Biochemist: Which surface of the target does this antibody Fv cover? The target is a peptide methionine sulfoxide reductase from Roseobacteraceae, possibly just one domain of it.

Target sequence: MAAFQALPAGTHIGKYQGARYVFSKTSFANGKSWKLVAEQLDGPDYISLNLYALQDRTVIRPCEMSLSKVCDFILGLRPEPEDQ

Starting Fv: VH: DVQLQESGPSLVKPSQTLSLTCSVTGDSITSNYWSWIRKFPGNRLEYMGYVDADGGTTYNPSLKSRISITRDTSKNQYYLDLNSVTTEDTATYYCANGHLSYWGQGTLVTVSA VL: DIVLTQSPATLSVTPGNSVSLSCRASQSIASFLHWYQQKSHESPRLLIKYVKYSLSGIPSRFSGSGSGTDFTLSINSVETEDFGMYFCQQSNQDIPTFGGGTKLEIK

Backbone model:
Amino acid sequence: MAAFQALPAGTHIGKYQGARYVFSKTSFANGKSWKLVAEQLDGPDYISLNLYALQDRTVIRPCEMSLSKVCDFILGLRPEPEDQ
Amino acid sequence: DVQLQESGPSLVKPSQTLSLTCSVTGDSITSNYWSWIRKFPGNRLEYMGYVDADGGTTYNPSLKSRISITRDTSKNQYYLDLNSVTTEDTATYYCANGHLSYWGQGTLVTVSA
Amino acid sequence: DIVLTQSPATLSVTPGNSVSLSCRASQSIASFLHWYQQKSHESPRLLIKYVKYSLSGIPSRFSGSGSGTDFTLSINSVETEDFGMYFCQQSNQDIPTFGGGTKLEIK
């Protein structure tokens, strides 16, 4: 939850395991739900997930891939400064 | 690097099933999702559907129940079956990863009696 | 059901001049808009993801802008290798859709 919350909203560049990704974090349902989509710029990788913030817990729902893949991505993604 | 290659017949008769194979190298088809796209005469592109990492499928509603996308993970291949074709299904067929960053070279399929 | 309308349908240009290609969405797609180039007898080539992020190896003369419903692909100082079809594509839905294309041709 904390790692996901620290990611900036909107579309940005980040690094994961030495590769560059474009990612987009968007909210809906008045901030109760989030979507994260990321694509490797020079490779085949793709991440898509929904995140639902409940009162006592967070639920991550991956789209088209495993939960472990999306969790590892969230924990390892490092946003880059803008205009790089 | 990831490469995709379509194969299959270039001529199919009306009412038959159009069947194509996509061979993927440089990535495992179980790591993400994979799609079929077609380009009609006149340059209109249509995303046909995809198969995801778990083997689940999602299809363009315009193709209704005529489309089937399947895979063979041991061969690292996935397949398109389009049933009951008409001349309106004449198009260049592409396989691509699901988010369309890598495309095959395309194969023209003509539906003609 | 998101319709992407590309304009103009054909754009004739002398090499060295700059052009802009338009893509308009029937509803907001935020920044989920991508640009492809397709030359005769080739597969589509991804140029730009998420409005403005160019892939490696794409010449710097290609740039993208826009948000929501209005998007633009700009080509500074068109070169002869740039002629061909250009498509926009949205990924705001499970089944993406494409624009009808803009043909860039020599004047």

Structural biologist: It covers a set of strands and their neighboring loops. VL lies over the target's Thr11, Ile13, Val22, Leu41 and Asp42, VH lies over Pro44, Tyr46 and Glu64, and both reach Glu39. Numbering is sequential along each chain, with no antibody scheme applied. All the structures and binding changes here are computed, and none is a laboratory measurement.

Biochemist: Take the starting Fv as the reference, until something beats it. Does VL Tyr53 to Asp disrupt association with the target?

Structural biologist: Yes, association is predicted to suffer. This CDR-L2 tyrosine rests against the target's Thr11, Ile13 and Val22 and hydrogen bonds to the Thr11 backbone. With Asp, the Fv has no reliable placement. A short, charged side chain is probably a poor cover for that largely nonpolar patch.

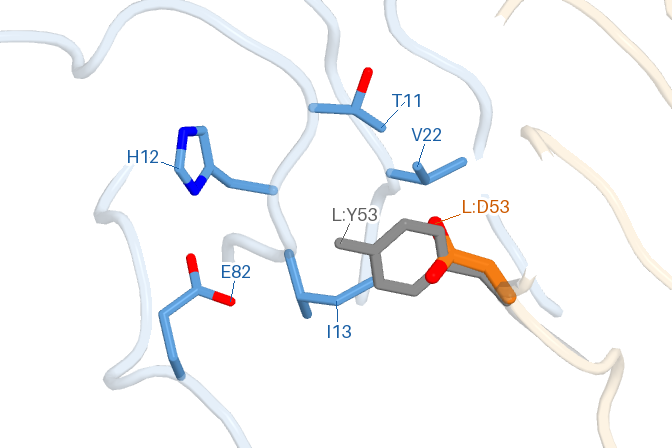
VL Tyr53 to Asp, overlaid on the earlier pose near Thr11, Ile13 and Val22, with the old side chain gray, the new one orange and target residues blue. Dashes in these pictures mark polar contacts in a single prediction; the discussion ignores those that don't recur across predictions.

Biochemist: Does VH Asp27 to Met compromise binding relative to the reference?

Structural biologist: No, it's a predicted improvement, and this variant becomes the reference. In CDR-H1, Asp only grazes the target's Pro44, while Met settles against it, a sensible nonpolar pairing. Other contacts shift too: VH Asn32 moves its hydrogen bond from the target's Tyr46 backbone to that of Pro44, and VH Ser31 loses its bond to the target's Lys69.

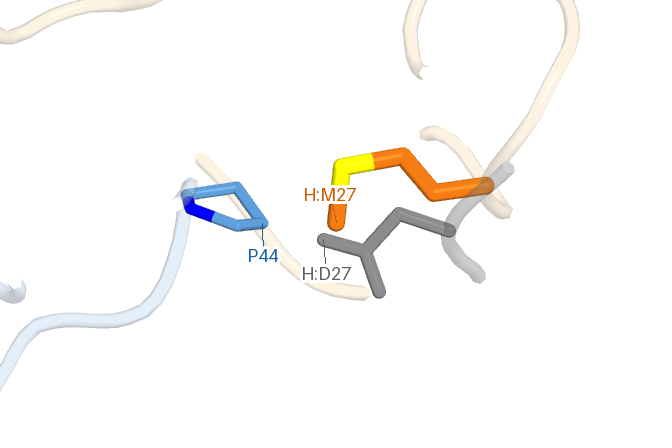
VH Asp27 to Met beside the target's Pro44.

Biochemist: How does VL Lys49 to Ala change affinity?

Structural biologist: It probably lowers it, going by the prediction. This framework lysine forms a salt bridge with the target's Glu39 and leans on Leu41. Ala hardly reaches Glu39 and offers no charge. Some VH contacts rearrange as well, but the missing charge and length are the likeliest cause.

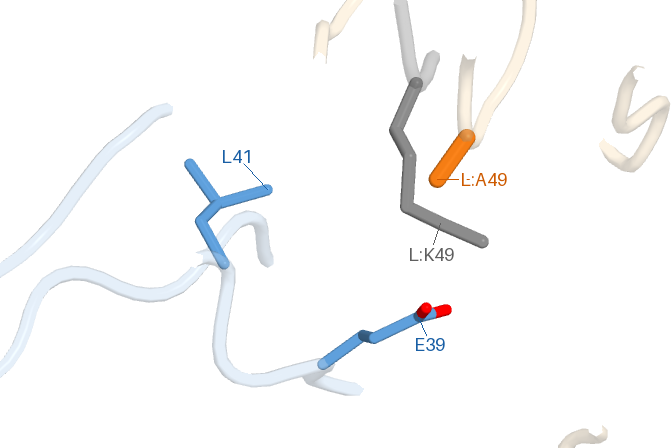
VL Lys49 to Ala with the target's Glu39 and Leu41.

Biochemist: Is the VL Phe32 to Leu variant predicted to be the better binder?

Structural biologist: No, it's predicted to be worse. In the reference, this CDR-L1 ring sits against the target's Ser24. Leu merely brushes Ser24 and Val37, and VL Tyr53 loses contact with the target's Leu41. The smaller, branched side chain seems to fill the space less well.

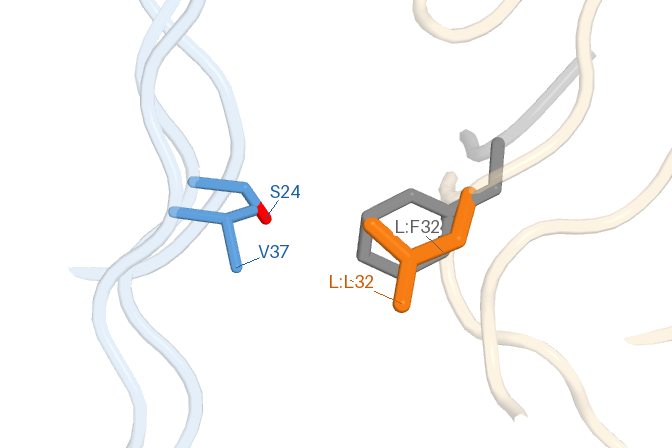
VL Phe32 to Leu near the target's Ser24 and Val37.

Biochemist: What does VL Tyr53 to Arg do to affinity?

Structural biologist: It lowers the predicted affinity sharply. Tyr53 now contacts the target's His12, Ile13, Val22 and Leu41 and hydrogen bonds to Glu82. Arg could in principle pair with that glutamate, yet no dependable complex emerges. Length and a positive charge apparently cannot stand in for the ring.

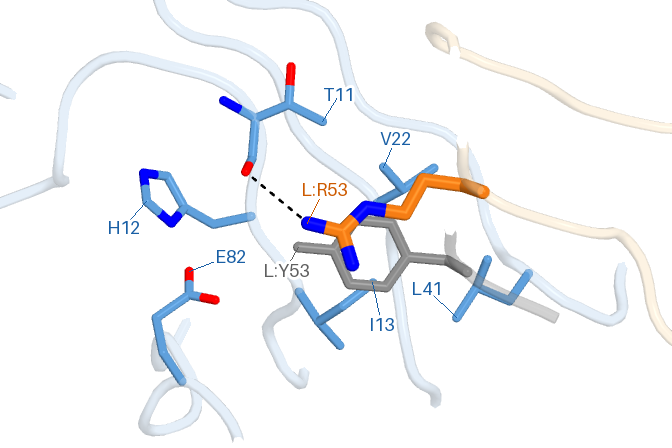
VL Tyr53 to Arg among the target's His12, Ile13, Val22, Leu41 and Glu82.

Biochemist: Does VL Tyr53 to Pro disrupt association?

Structural biologist: Yes, severely in the prediction, which leaves the Fv's position uncertain. Pro has neither the reach to cover the target's Ile13 and Val22 nor a hydroxyl for Glu82. It also restricts the backbone, which might distort CDR-L2.

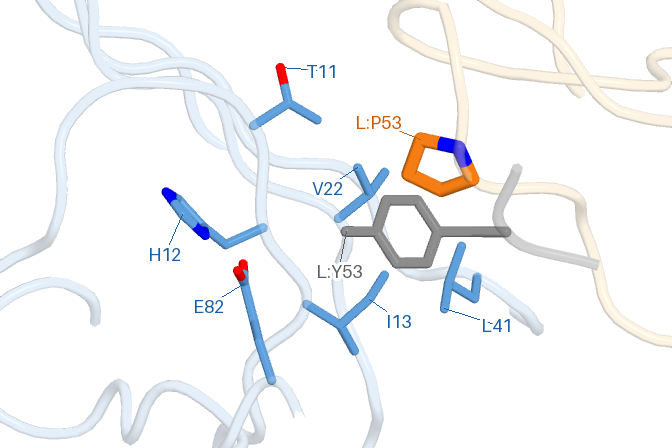
VL Tyr53 to Pro near the target's Ile13, Val22 and Glu82.

Biochemist: Does VL Phe32 to Trp compromise binding?

Structural biologist: Yes, it's predicted to. Trp contacts the target's Val37 in place of Ser24, and both VL Lys49 and VL Tyr53 come away from the target's Leu41. The larger ring may nudge VL out of position. With Leu also worse, Phe looks like the best fit of the three.

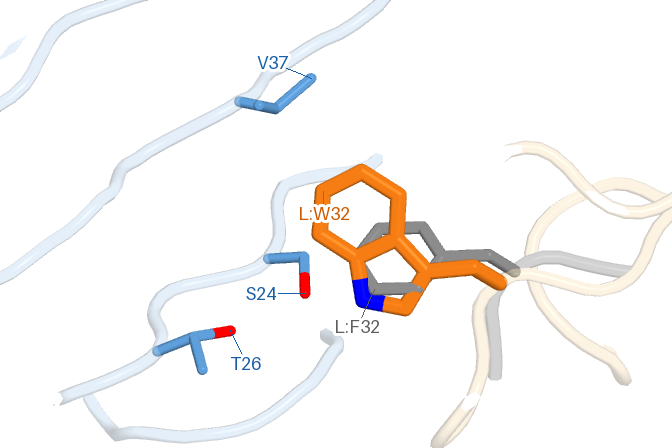
VL Phe32 to Trp beside the target's Ser24, Thr26 and Val37.

Biochemist: How does VL Tyr53 to Ile change affinity?

Structural biologist: Predicted affinity falls a long way, and no convincing arrangement is found. Ile is nonpolar, like the target's Ile13, Val22 and Leu41, so hydrophobicity alone seems insufficient. Tyrosine's flat face, its hydroxyl or both may be needed.

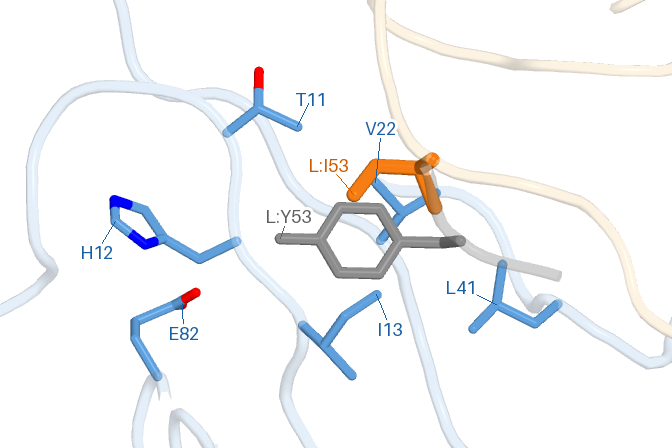
VL Tyr53 to Ile facing the target's Ile13, Val22 and Leu41.

Biochemist: Is the VL Leu55 to Arg variant predicted to be the better binder?

Structural biologist: Yes, it's predicted better, so it takes over as the reference. At this CDR-L2 position, Leu makes a nonpolar contact with the target's Leu41, whereas Arg hydrogen bonds to the Leu41 backbone. Exposed loop carbonyls are good partners for a long hydrogen bond donor, which may explain the gain.

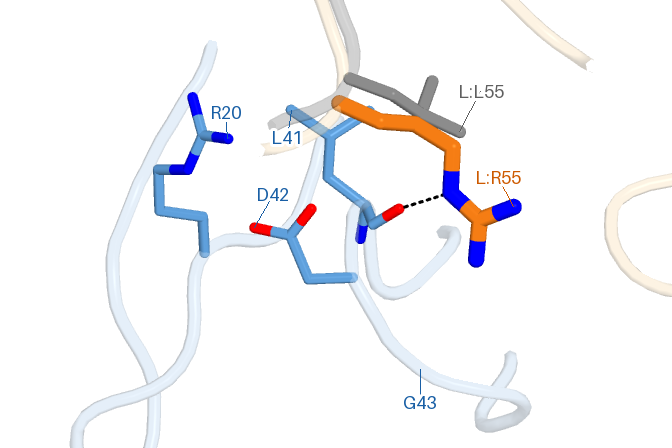
VL Leu55 to Arg by the target's Arg20, Leu41, Asp42 and Gly43.

Biochemist: What does VL Arg55 to Ser do to affinity?

Structural biologist: It greatly lowers the predicted affinity, and the Fv no longer docks with any certainty. Ser can donate a hydrogen bond, but is probably too short to reach the target's Leu41. Both Leu and Arg get there, in different ways.

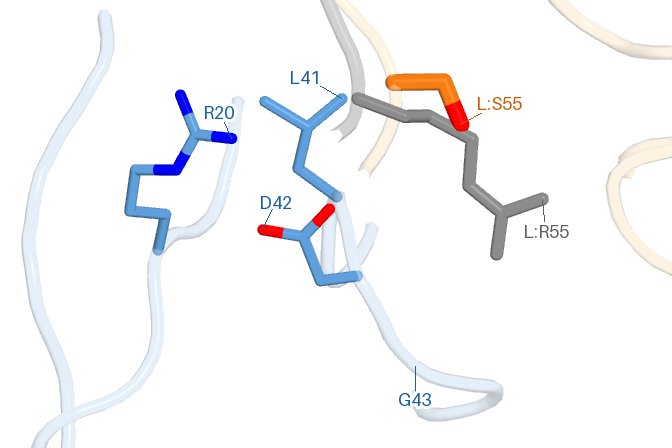
VL Arg55 to Ser, overlaid on the earlier pose near the target's Leu41 and Asp42.

Biochemist: Does VL Asp94 to Gly disrupt association?

Structural biologist: No, predicted association is essentially unaffected, and the reference stays. This CDR-L3 aspartate lies near the target's like-charged Glu64 in the starting Fv, but has no consistent contact in the current reference. Neither does Gly, so there seems to be little repulsion to relieve.

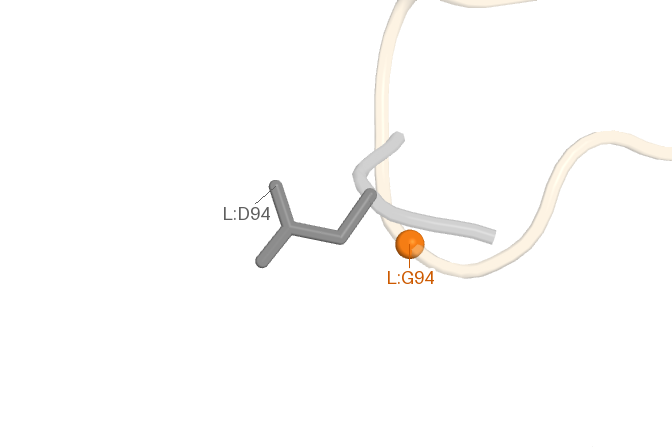
VL Asp94 to Gly, with no target residue close enough to draw.

Biochemist: Does VL Tyr53 to Met compromise binding?

Structural biologist: Yes, heavily in the prediction. The tyrosine's contacts with the target's His12, Ile13 and Val22 give way to an unresolved complex. Met is long, flexible and nonpolar, so its result reinforces the idea that this patch favors tyrosine's shape over general greasiness.

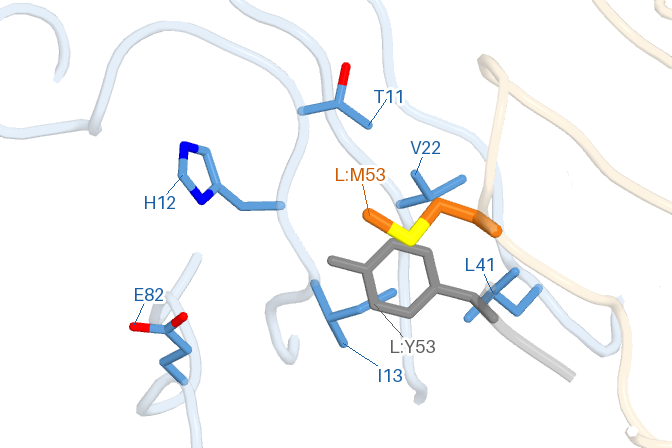
VL Tyr53 to Met next to the target's His12, Ile13 and Val22.

Biochemist: How does VH Tyr33 to Lys change affinity?

Structural biologist: The prediction says it probably raises it, and this variant is the new reference. Like the CDR-H1 tyrosine it replaces, Lys lies against the target's Tyr46, and it adds a salt bridge to Glu64. Meanwhile VH Asp54 loses contact with Glu64. A positive charge plausibly suits that acidic spot, though the contacts alone cannot establish the cause.

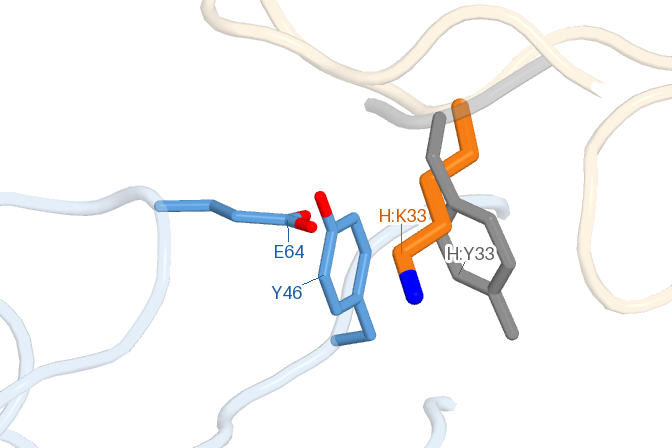
VH Tyr33 to Lys with the target's Tyr46 and Glu64.

Biochemist: Is the VL Tyr50 to Ala variant predicted to be the better binder?

Structural biologist: No, it's predicted comparable, so we keep Tyr. This CDR-L2 residue contacts the target's Thr11, Val22 and Glu39, with a hydrogen bond to Glu39, while Ala only skims Thr11 and Val22. VL Lys49 and VL Arg55 draw against the target's Glu39 and Leu41, respectively, perhaps compensating. A well-connected residue can still be dispensable.

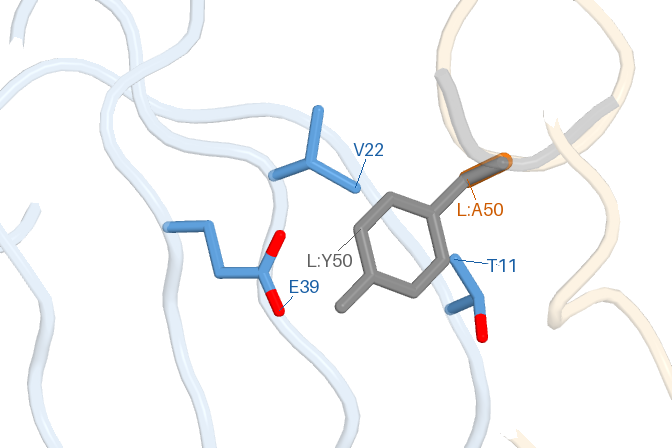
VL Tyr50 to Ala near the target's Thr11, Val22 and Glu39.

Biochemist: What does VH Tyr102 to Pro do to affinity?

Structural biologist: It lowers the predicted affinity. The CDR-H3 tyrosine covers the target's Gly43 and Pro44, and Pro keeps no lasting contact. VH Val2 also leaves Pro44. A new salt bridge from VL Arg55 to the target's Asp42 appears not to make up for uncovering that loop.

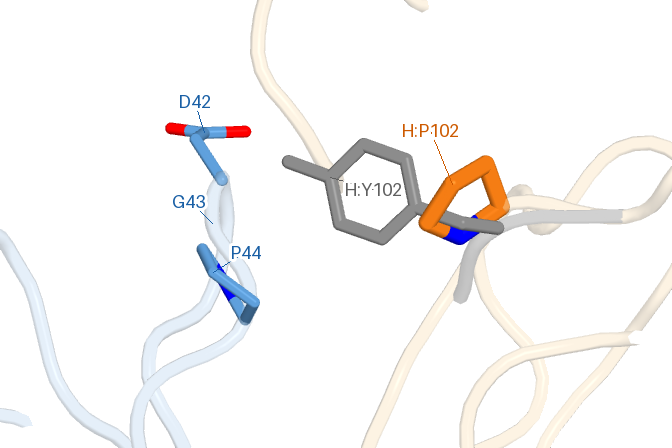
VH Tyr102 to Pro beside the target's Asp42, Gly43 and Pro44.

Biochemist: Does VL Pro96 to Ala disrupt association?

Structural biologist: No, association is predicted to stay about the same, and Pro remains. Neither residue engages the target consistently from this CDR-L3 position, so there is little to gain or lose.

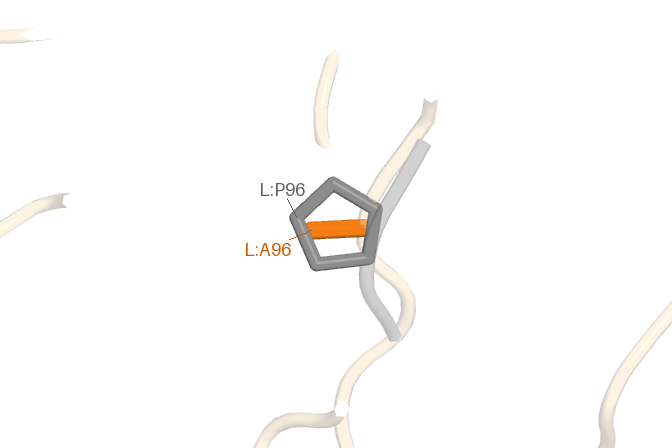
VL Pro96 to Ala, with no target residue within drawing range.

Biochemist: Does VH Lys33 to Ile compromise binding?

Structural biologist: No, it roughly matches the reference in the prediction, and Lys is retained. Ile keeps the contact with the target's Tyr46 but loses the salt bridge, and VH Asp54 returns to the target's Glu64. So the bridge looks optional. Lysine's advantage over tyrosine may owe something to a slimmer side chain fitting against Tyr46.

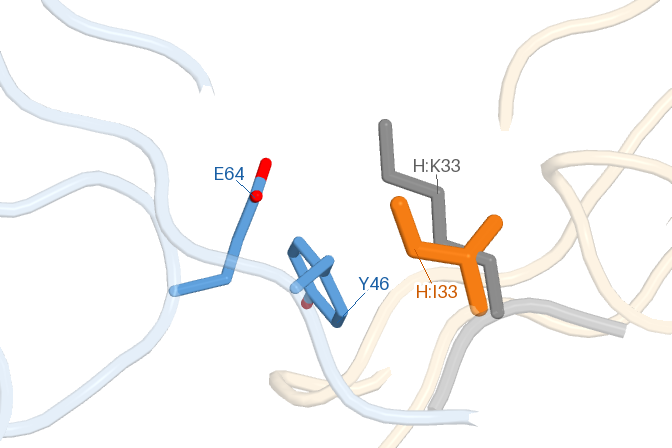
VH Lys33 to Ile with the target's Tyr46 and Glu64.

Biochemist: How does VL Lys49 to Tyr change affinity?

Structural biologist: It probably lowers it a great deal, with no trustworthy binding geometry predicted. Tyr cannot supply lysine's salt bridge to the target's Glu39, and its ring may crowd the space by Leu41. Both Ala and Tyr remove the charge and fare worse, which suggests this ion pair matters.

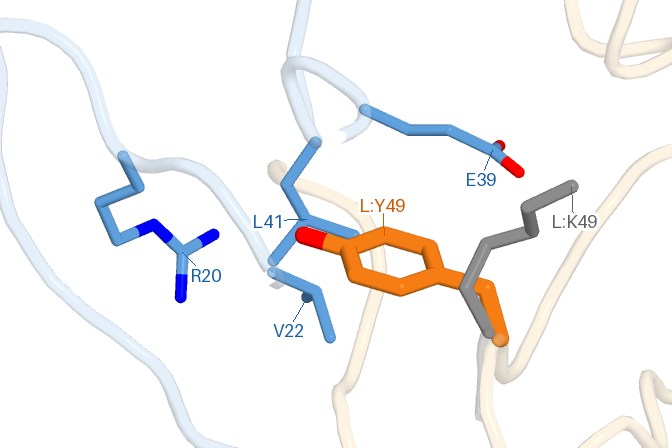
VL Lys49 to Tyr, overlaid on the earlier pose near the target's Glu39 and Leu41.

Biochemist: Which design comes out best overall?

Structural biologist: The one with three mutations: VH Asp27 to Met, VH Tyr33 to Lys and VL Leu55 to Arg. It is predicted to bind far better than the starting Fv, although confidence in its interface is only moderate.

Final Fv: VH: DVQLQESGPSLVKPSQTLSLTCSVTGMSITSNKWSWIRKFPGNRLEYMGYVDADGGTTYNPSLKSRISITRDTSKNQYYLDLNSVTTEDTATYYCANGHLSYWGQGTLVTVSA VL: DIVLTQSPATLSVTPGNSVSLSCRASQSIASFLHWYQQKSHESPRLLIKYVKYSRSGIPSRFSGSGSGTDFTLSINSVETEDFGMYFCQQSNQDIPTFGGGTKLEIK

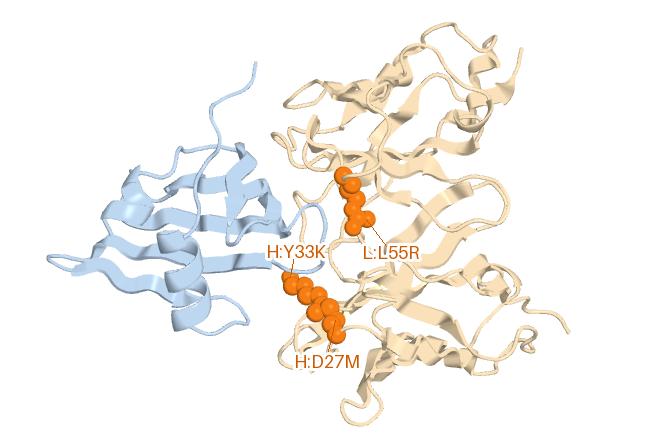
The whole final complex, with the target pale blue, the Fv pale orange and the side chains that differ from the start as orange spheres.

Biochemist: So what does this target want from a binder?

Structural biologist: On VL, the predictions favor Tyr53 over the target's His12, Ile13 and Val22, Lys49 paired with Glu39, and Phe32 against Ser24. They favor a long side chain at VL 55, with Arg the best tried, reaching the target's Leu41 backbone. On VH, they favor nonpolar cover for the target's Pro44 from Met27 and Tyr102, and Lys or Ile at position 33 against Tyr46. VH Asn32 and His99 and VL Ser56 also make hydrogen bonds to the target, but their importance is untested.

VL positions 50, 94 and 96 tolerate the smaller residues tried. The predictions argue against replacing VL Tyr53 or Lys49, shortening VL 55 to Ser, swapping VL Phe32 for Leu or Trp, and putting Pro at VH 102.